# Mutating a minibinder against a Lacticaseibacillus hydrocarbon binding protein

The target, a hydrocarbon binding protein from Lacticaseibacillus: MAEPQYTELMNADTNTPFFGQLMLRDVVLPDLLGQQSGSISYFAGRDLAMRLPVADDQIPALFTALGLGTLAQDKMKLKLRTYTLSGTTVTTRIKNFKTADFQLEAGLLAQLIQQKLGMTAEATSEIHGTNVLLTVGIDPSEEQPLL

The starting minibinder, 65 residues long: SELERLIREAEQELAEADAAGSTEDDDVDYRDALRIALEQAQKSVDVERATKRLRVFVKYYKAAQ

In silico complex, binder last:
């Protein structure tokens, strides 16, 4: 369950300039994190999921609320799930920032799935044109705490 | 190390998959995901985290074959 204060913030009717979001995500943060920005971002995404647990059918809405893009589920199998991340934010990041990555999104998705299934989950991301493919590998033989 | 073993195993599995030329939908998805996980593991200085991620994709790919 998300912390009560996060729920109120997620539903607040506020606006933030798109430019500021891009500068923080694709300029400031990578500059602070350095060469391991991708690895650090992946685990930051996993930590974020622990603060914002949602059911499987609410994962796309969480991605939208966080401003990460439009998430659509493609395949859902016992050991593999694939998702396509799309939309203006995704396209703009890909087109304007050569070093843009989507490791935060991969980590967030992997952990949300892991904590709801109780099975180890890890994810990869790959840029496909102006969209991103998120692939989640699931190991049913390795149990994890439910959240 | 386990990471070095997983890297060699992933490289072998990918080489065999490329030679076989499989176009089955699930095989392609797993092969692509394994390739990405391998690339990230080779770039990472965090051995423990790279091992965990690569292990999941190697384990499932081998079981699905």
């Amino acid at each position: 369950m998300a912390e009560p204060q996060y729920t109120e913030l997620m539903n607040a009717d506020t606006n933030t300039p798109f430019f500021g979001q891009l500068m923080l995500r694709d300029v400031v943060l990578p500059d602070l994190l350095g060469q391991q920005s991708g690895s650090i971002s992946y685990f930051a995404g996993r930590d974020l999921a622990m603060r914002l647990p949602v059911a499987d059918d609410q994962i796309p809405a969480l991605f939208t609320a966080l401003g990460l893009g439009t998430l659509a589920q493609d395949k859902m199998k016992l050991k593999l799930r694939t998702y396509t991340l799309s939309g203006t934010t995704v396209t703009t990041r890909i087109k304007n920032f050569k070093t843009a990555d989507f490791q935060l999104e991969a980590g967030l998705l992997a952990q949300l799935i892991q904590q709801k299934l109780g099975m180890t989950a890890e994810a990869t991301s790959e840029i496909h044109g102006t969209n991103v493919l998120l692939t989640v590998g699931i190991d049913p033989s390795e149990e994890q705490p439910l959240l | 190390s386990e990471l070095e073993r997983l890297i060699r195993e992933a490289e072998q599995e990918l080489a065999e998959a490329d030679a076989a030329g499989s176009t089955e939908d699930d095989d392609v998805d797993y092969r692509d995901a394994l390739r990405i996980a391998l690339e990230q593991a080779q770039k990472s200085v965090d051995v423990e985290r790279a091992t965990k991620r690569l292990r999941v994709f190697v384990k499932y790919y081998k079981a699905a074959q």

Binder helices 2 and 3 lie across target strands that carry K75, K77, L80, E122 to E126, and T135 to D139. The start of helix 3 also meets Y42 and F43 on a target helix. All structures and binding changes here are computed predictions, not observations.

## D29F

Binder D29, in helix 2, forms a salt bridge with target K75. If D29F is tested, it should come out level with the starting design, which stays in place. The ring rests on target L80, T82 and T135, perhaps only making up for the lost bridge.

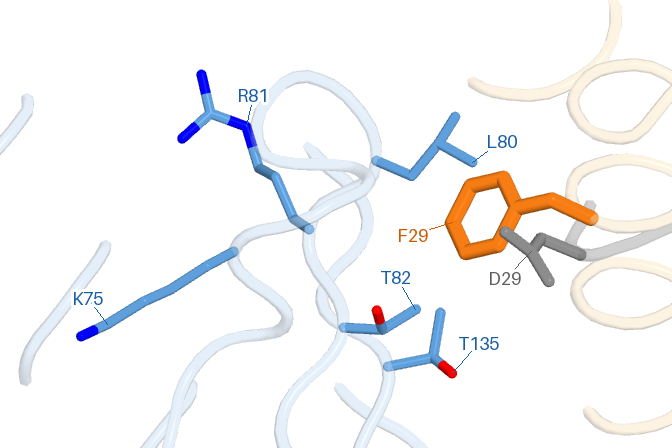
D29F, with the old side chain gray, the new one orange, and target K75, L80, T82 and T135 blue. Here and below, any dashes link polar atoms that lie close in one sampled model; some don't hold up in repeat predictions, and the text doesn't count them.

## F57N

Binder F57, in helix 3, covers target E122, A123, T124 and G137. When F57N is introduced, the predicted complex is far weaker. No reliable pose emerges, but a small polar amide probably cannot replace the ring's broad packing.

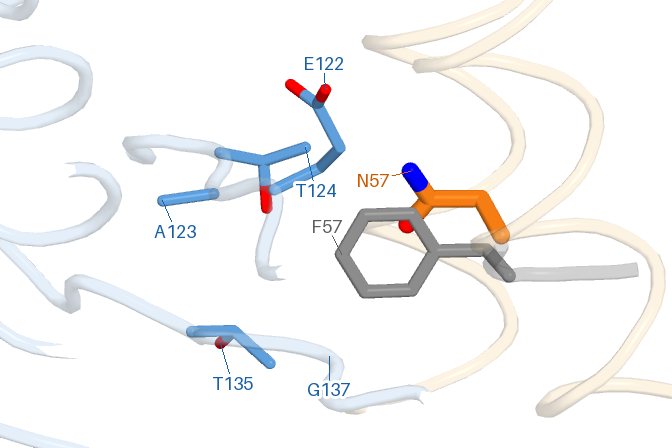
F57N with target E122, A123, T124 and G137.

## I36V

Binder I36, in helix 2, touches target T124 and E126. The expected outcome of I36V is no real change in binding. Valine reaches both residues, so the extra carbon seems dispensable.

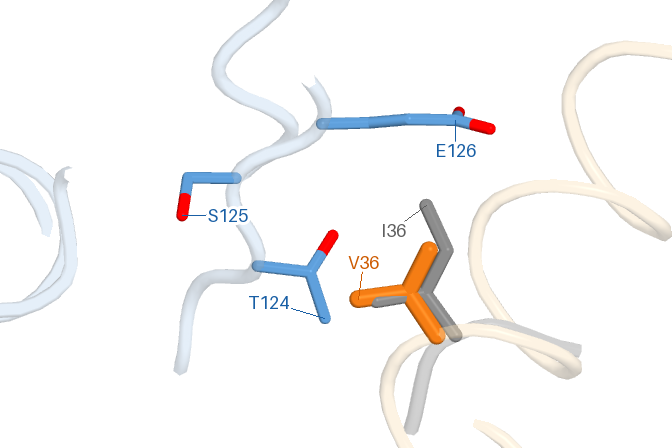
I36V with target T124, S125 and E126.

## D25E

Binder D25, in helix 2, only grazes target K75. The D25E mutant should rank alongside the starting design. The longer side chain forms a salt bridge with that lysine, possibly offset by the cost of displacing water from both charges.

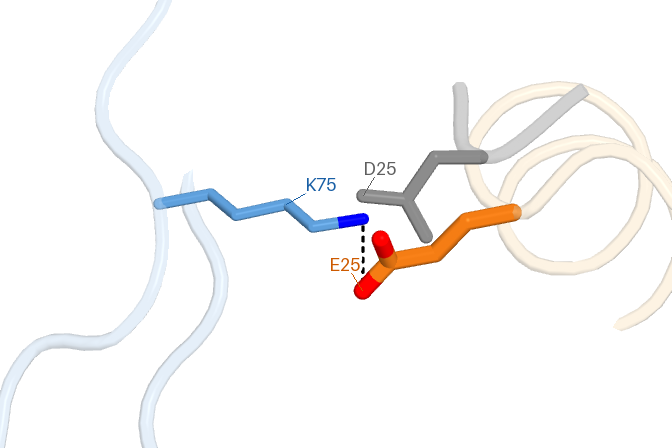
D25E with target K75.

## F57H

F57H puts histidine in place of the binder ring that covers target E122 to T124 and G137. The modelled complex is weaker. Its pose is uncertain, though a smaller, more polar ring may pack less well in this version of the binder.

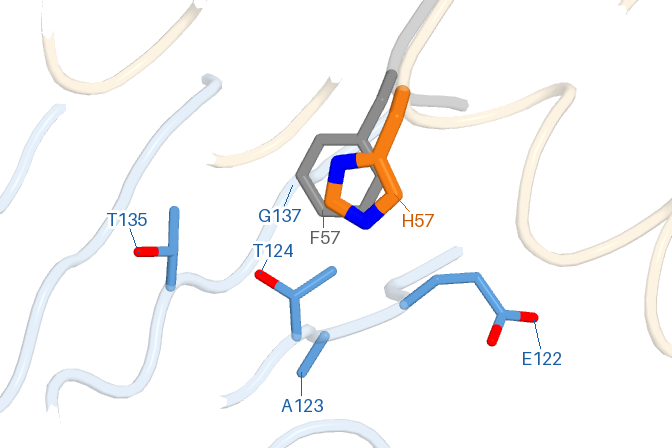
F57H with target E122, A123, T124 and G137.

## D26E

Binder D26, in helix 2, makes a salt bridge with target K77. The computed result of D26E is essentially unchanged binding. Glutamate keeps the bridge, suggesting that either length serves.

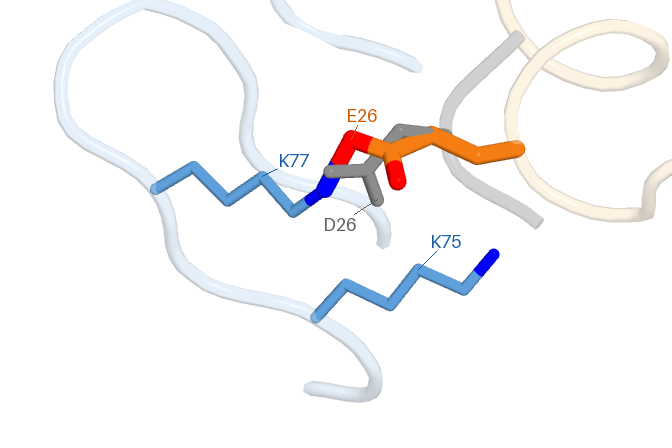
D26E with target K75 and K77.

## A33T

Binder A33, in helix 2, sits against target T135. If tested, A33T should match the starting design, which remains the best design so far. Threonine keeps that contact, and new polar contacts elsewhere, with target K77 and Q36, bring no evident benefit.

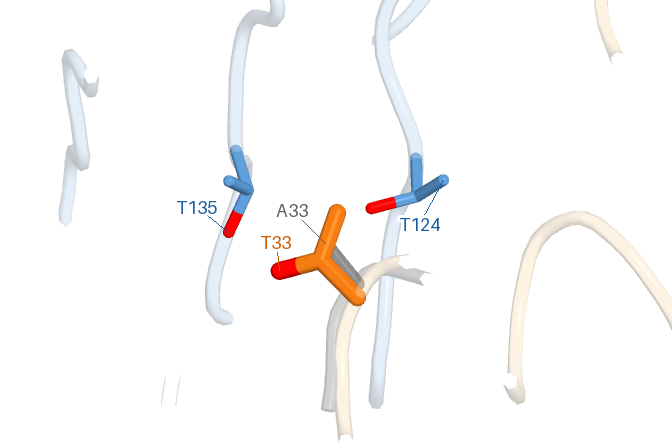
A33T with target T124 and T135.

## R49Y

Binder R49, in helix 3, leans on target F43. With R49Y, the predicted complex is tighter, and the mutation is carried forward. Tyrosine meets target S39, Y42 and F43, and its ring plausibly suits this aromatic patch. Shifts elsewhere may help too, as binder D32 no longer sits near the like charge of target E126.

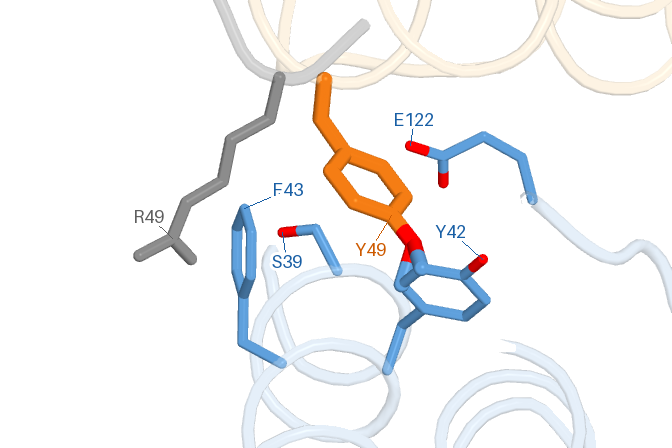
R49Y with target S39, Y42 and F43.

## D29W

Binder D29 now forms salt bridges with target K75 and K77. The predicted outcome of D29W is a large gain in binding, and it joins R49Y. Tryptophan spreads over target K75, M76, K77, L80, R81 and T82, with a hydrogen bond to T82. Broad packing along the strands and this bond likely outweigh the lost bridges.

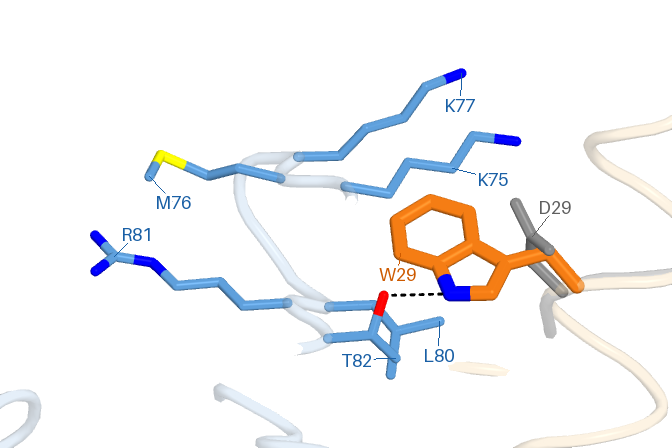
D29W with target K75 to K77 and L80 to T82.

## W29F

W29F shrinks the binder ring that spans target K75 to K77 and L80 to T82. This mutant should fall far behind the best design so far, so W29 stays. Phenylalanine loses target M76 and R81 and cannot hydrogen bond to T82. Both size and the indole NH may matter.

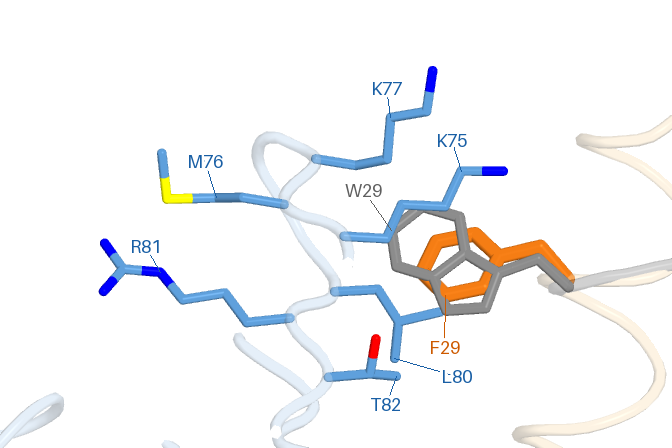
W29F with target K75 to K77 and L80 to T82.

## D26E alongside W29

Binder D26 now pairs with both target K75 and K77. When D26E is introduced, the modelled complex is about as tight as before. Only the bridge to K77 survives, so the other seems to add little.

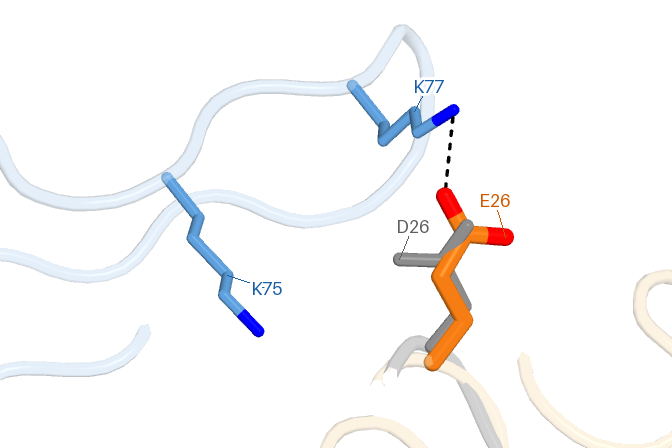
D26E with target K75 and K77.

## Y30R

Binder Y30, in helix 2, hydrogen bonds to target K77 and rests on L80. The expected effect of Y30R on binding is negligible. Arginine hardly reaches target L80, which suggests that the tyrosine's contacts are not essential.

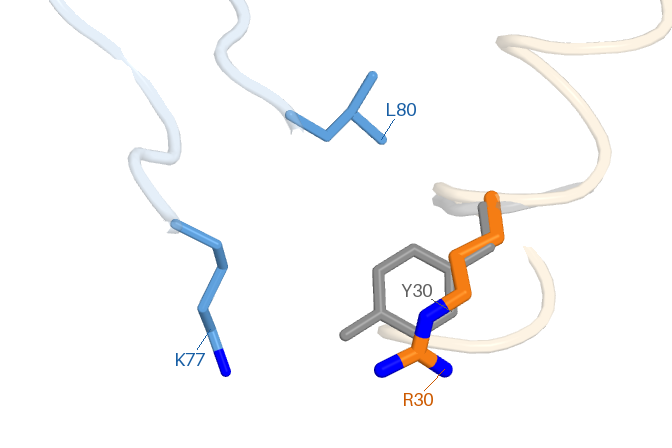
Y30R with target K77 and L80.

## I36L

I36L moves the branch point of the binder side chain lying on target T124 and E126. It should finish even with the best design so far. Leucine keeps both contacts, so exact shape appears unimportant here.

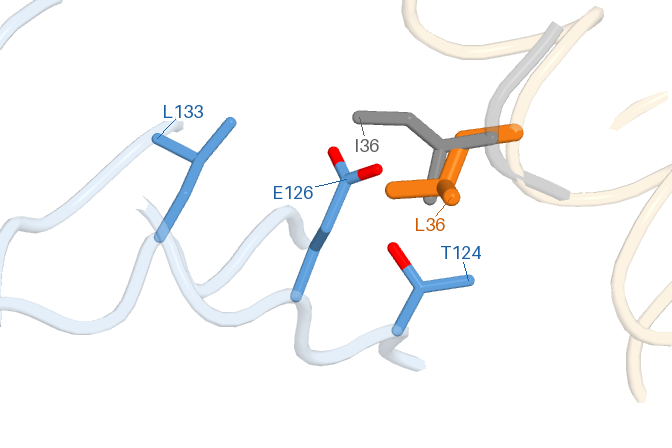
I36L with target T124, E126 and L133.

## F57L

Binder F57 now covers target E122 to T124 and T135 to G137. With F57L, the computed complex is far weaker. The binder shifts, leucine merely brushes target E126, and binder W29 loses part of its packing. A flat ring at 57 may help seat the whole interface.

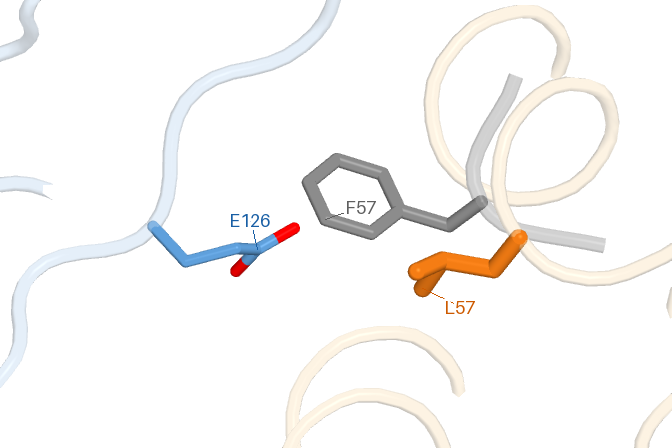
F57L with target E126, the old binder overlaid on the new pose.

## R53I

Binder R53, in helix 3, touches target E122 and T124 and hydrogen bonds to Q103 and the A123 backbone. The outcome of R53I is a predicted gain in binding, and the mutation is kept. Isoleucine settles against target Y42, while binder K52 gains contact with target F43 and a salt bridge to E122. Either the nonpolar packing or the neighbor's new contacts could explain the gain.

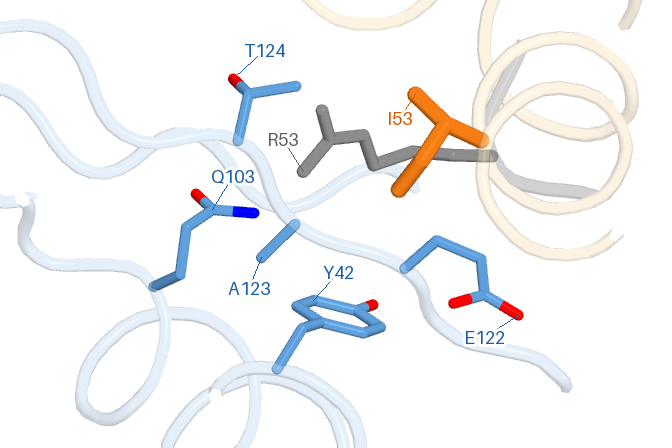
R53I with target Y42, Q103 and E122 to T124.

## Y60V

Binder Y60, late in helix 3, now rests on target L80. If Y60V is tested, it should come out ahead of the best design so far, so it is carried forward. Valine contacts target K79, L80 and G137, and its compact shape probably fits more closely between them.

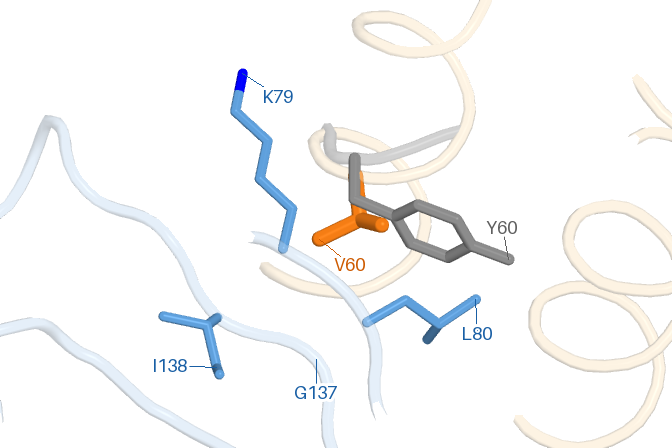
Y60V with target K79, L80, G137 and I138.

## F57H alongside I53 and V60

Binder F57 still spans target E122 to T124 and T135 to G137. When F57H is introduced here, predicted binding is about the same, and F57 stays. Histidine touches target T135 and hydrogen bonds to the E122 backbone, which may compensate for reduced packing. The same mutation ranks worse in the starting design, so its effect appears to depend on the surrounding residues.

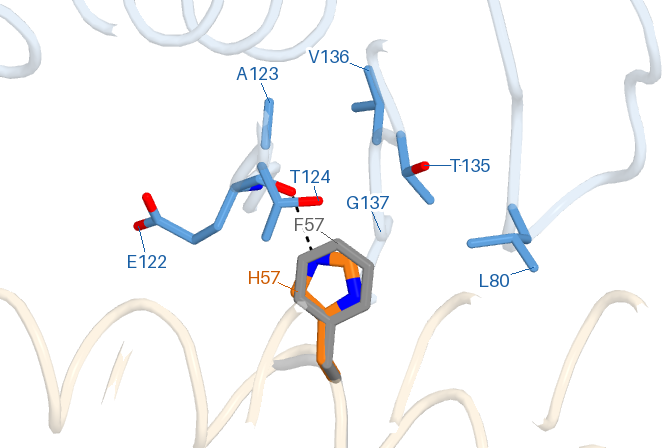
F57H with target E122 to T124 and T135 to G137.

## Y49R

Binder Y49 contacts target S39, Y42 and F43 and now hydrogen bonds to Q103. The computed outcome of the reversal Y49R is no real change in binding, and Y49 stays. Arginine lies against target Y42 alone. The contacts do not explain why tyrosine's earlier advantage disappears.

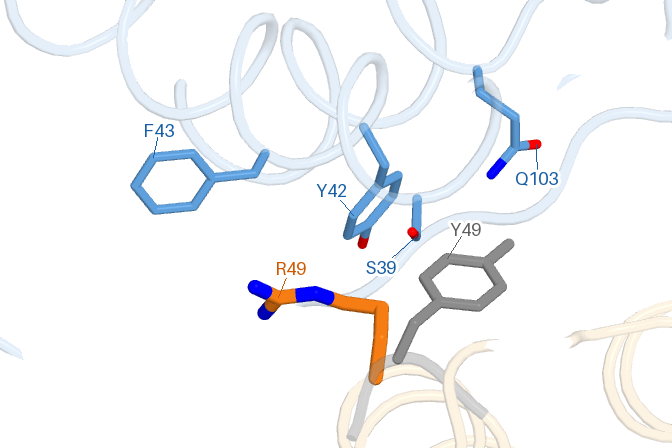
Y49R with target S39, Y42, F43 and Q103.

## I36V alongside I53 and V60

Binder I36 still lies on target T124 and E126. The I36V mutant should tie with the best design so far, and it is not adopted. Valine again keeps both contacts, consistent with a tolerant position.

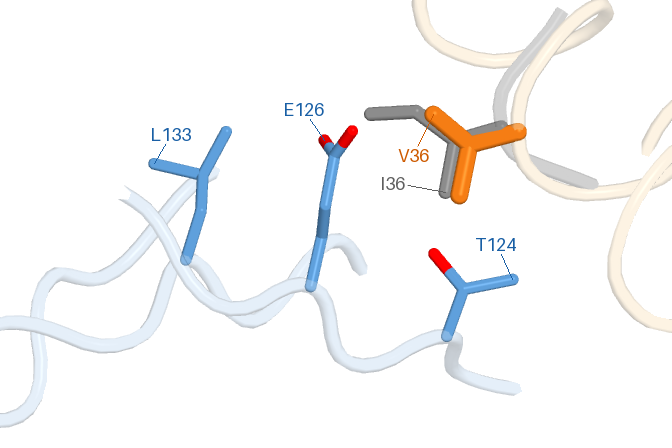
I36V with target T124, E126 and L133.

## What the target wants from a binder

The best design overall combines D29W, R49Y, R53I and Y60V. It is predicted to bind far better than the starting design, and its interface is modelled with confidence.

Its sequence: SELERLIREAEQELAEADAAGSTEDDDVWYRDALRIALEQAQKSVDVEYATKILRVFVKVYKAAQ

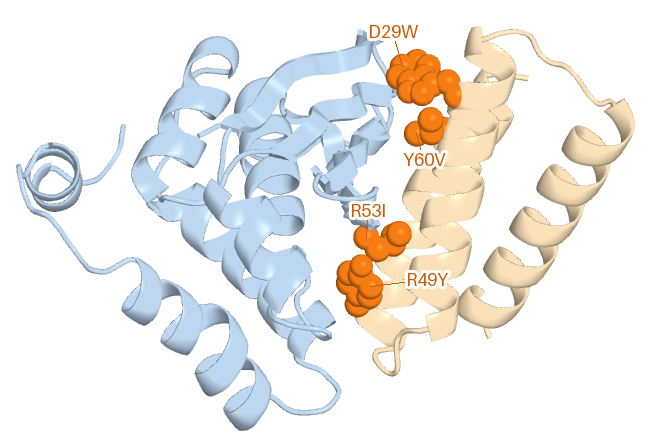
The final complex, with the target pale blue, the binder pale orange and the mutated side chains as orange spheres.

The predictions favor two aromatic anchors on the target's strands. One is tryptophan at binder position 29, packing broadly and hydrogen bonding to target T82. The other is phenylalanine at 57, lying over target E122 to T124 and T135 to G137. Around them, they favor compact nonpolar side chains: isoleucine at 53 against target Y42, and valine at 60 against target K79, L80 and G137. Tyrosine at 49 suits the target's aromatic helix patch, although arginine does as well once the other mutations are present.

Binder position 36 accepts isoleucine, valine or leucine, and the mutations tried at 25, 26, 30 and 33 make little predicted difference, even when they add a salt bridge. The predictions argue against phenylalanine or aspartate in place of W29, and against asparagine or leucine at 57, where histidine is tolerated only in the later design.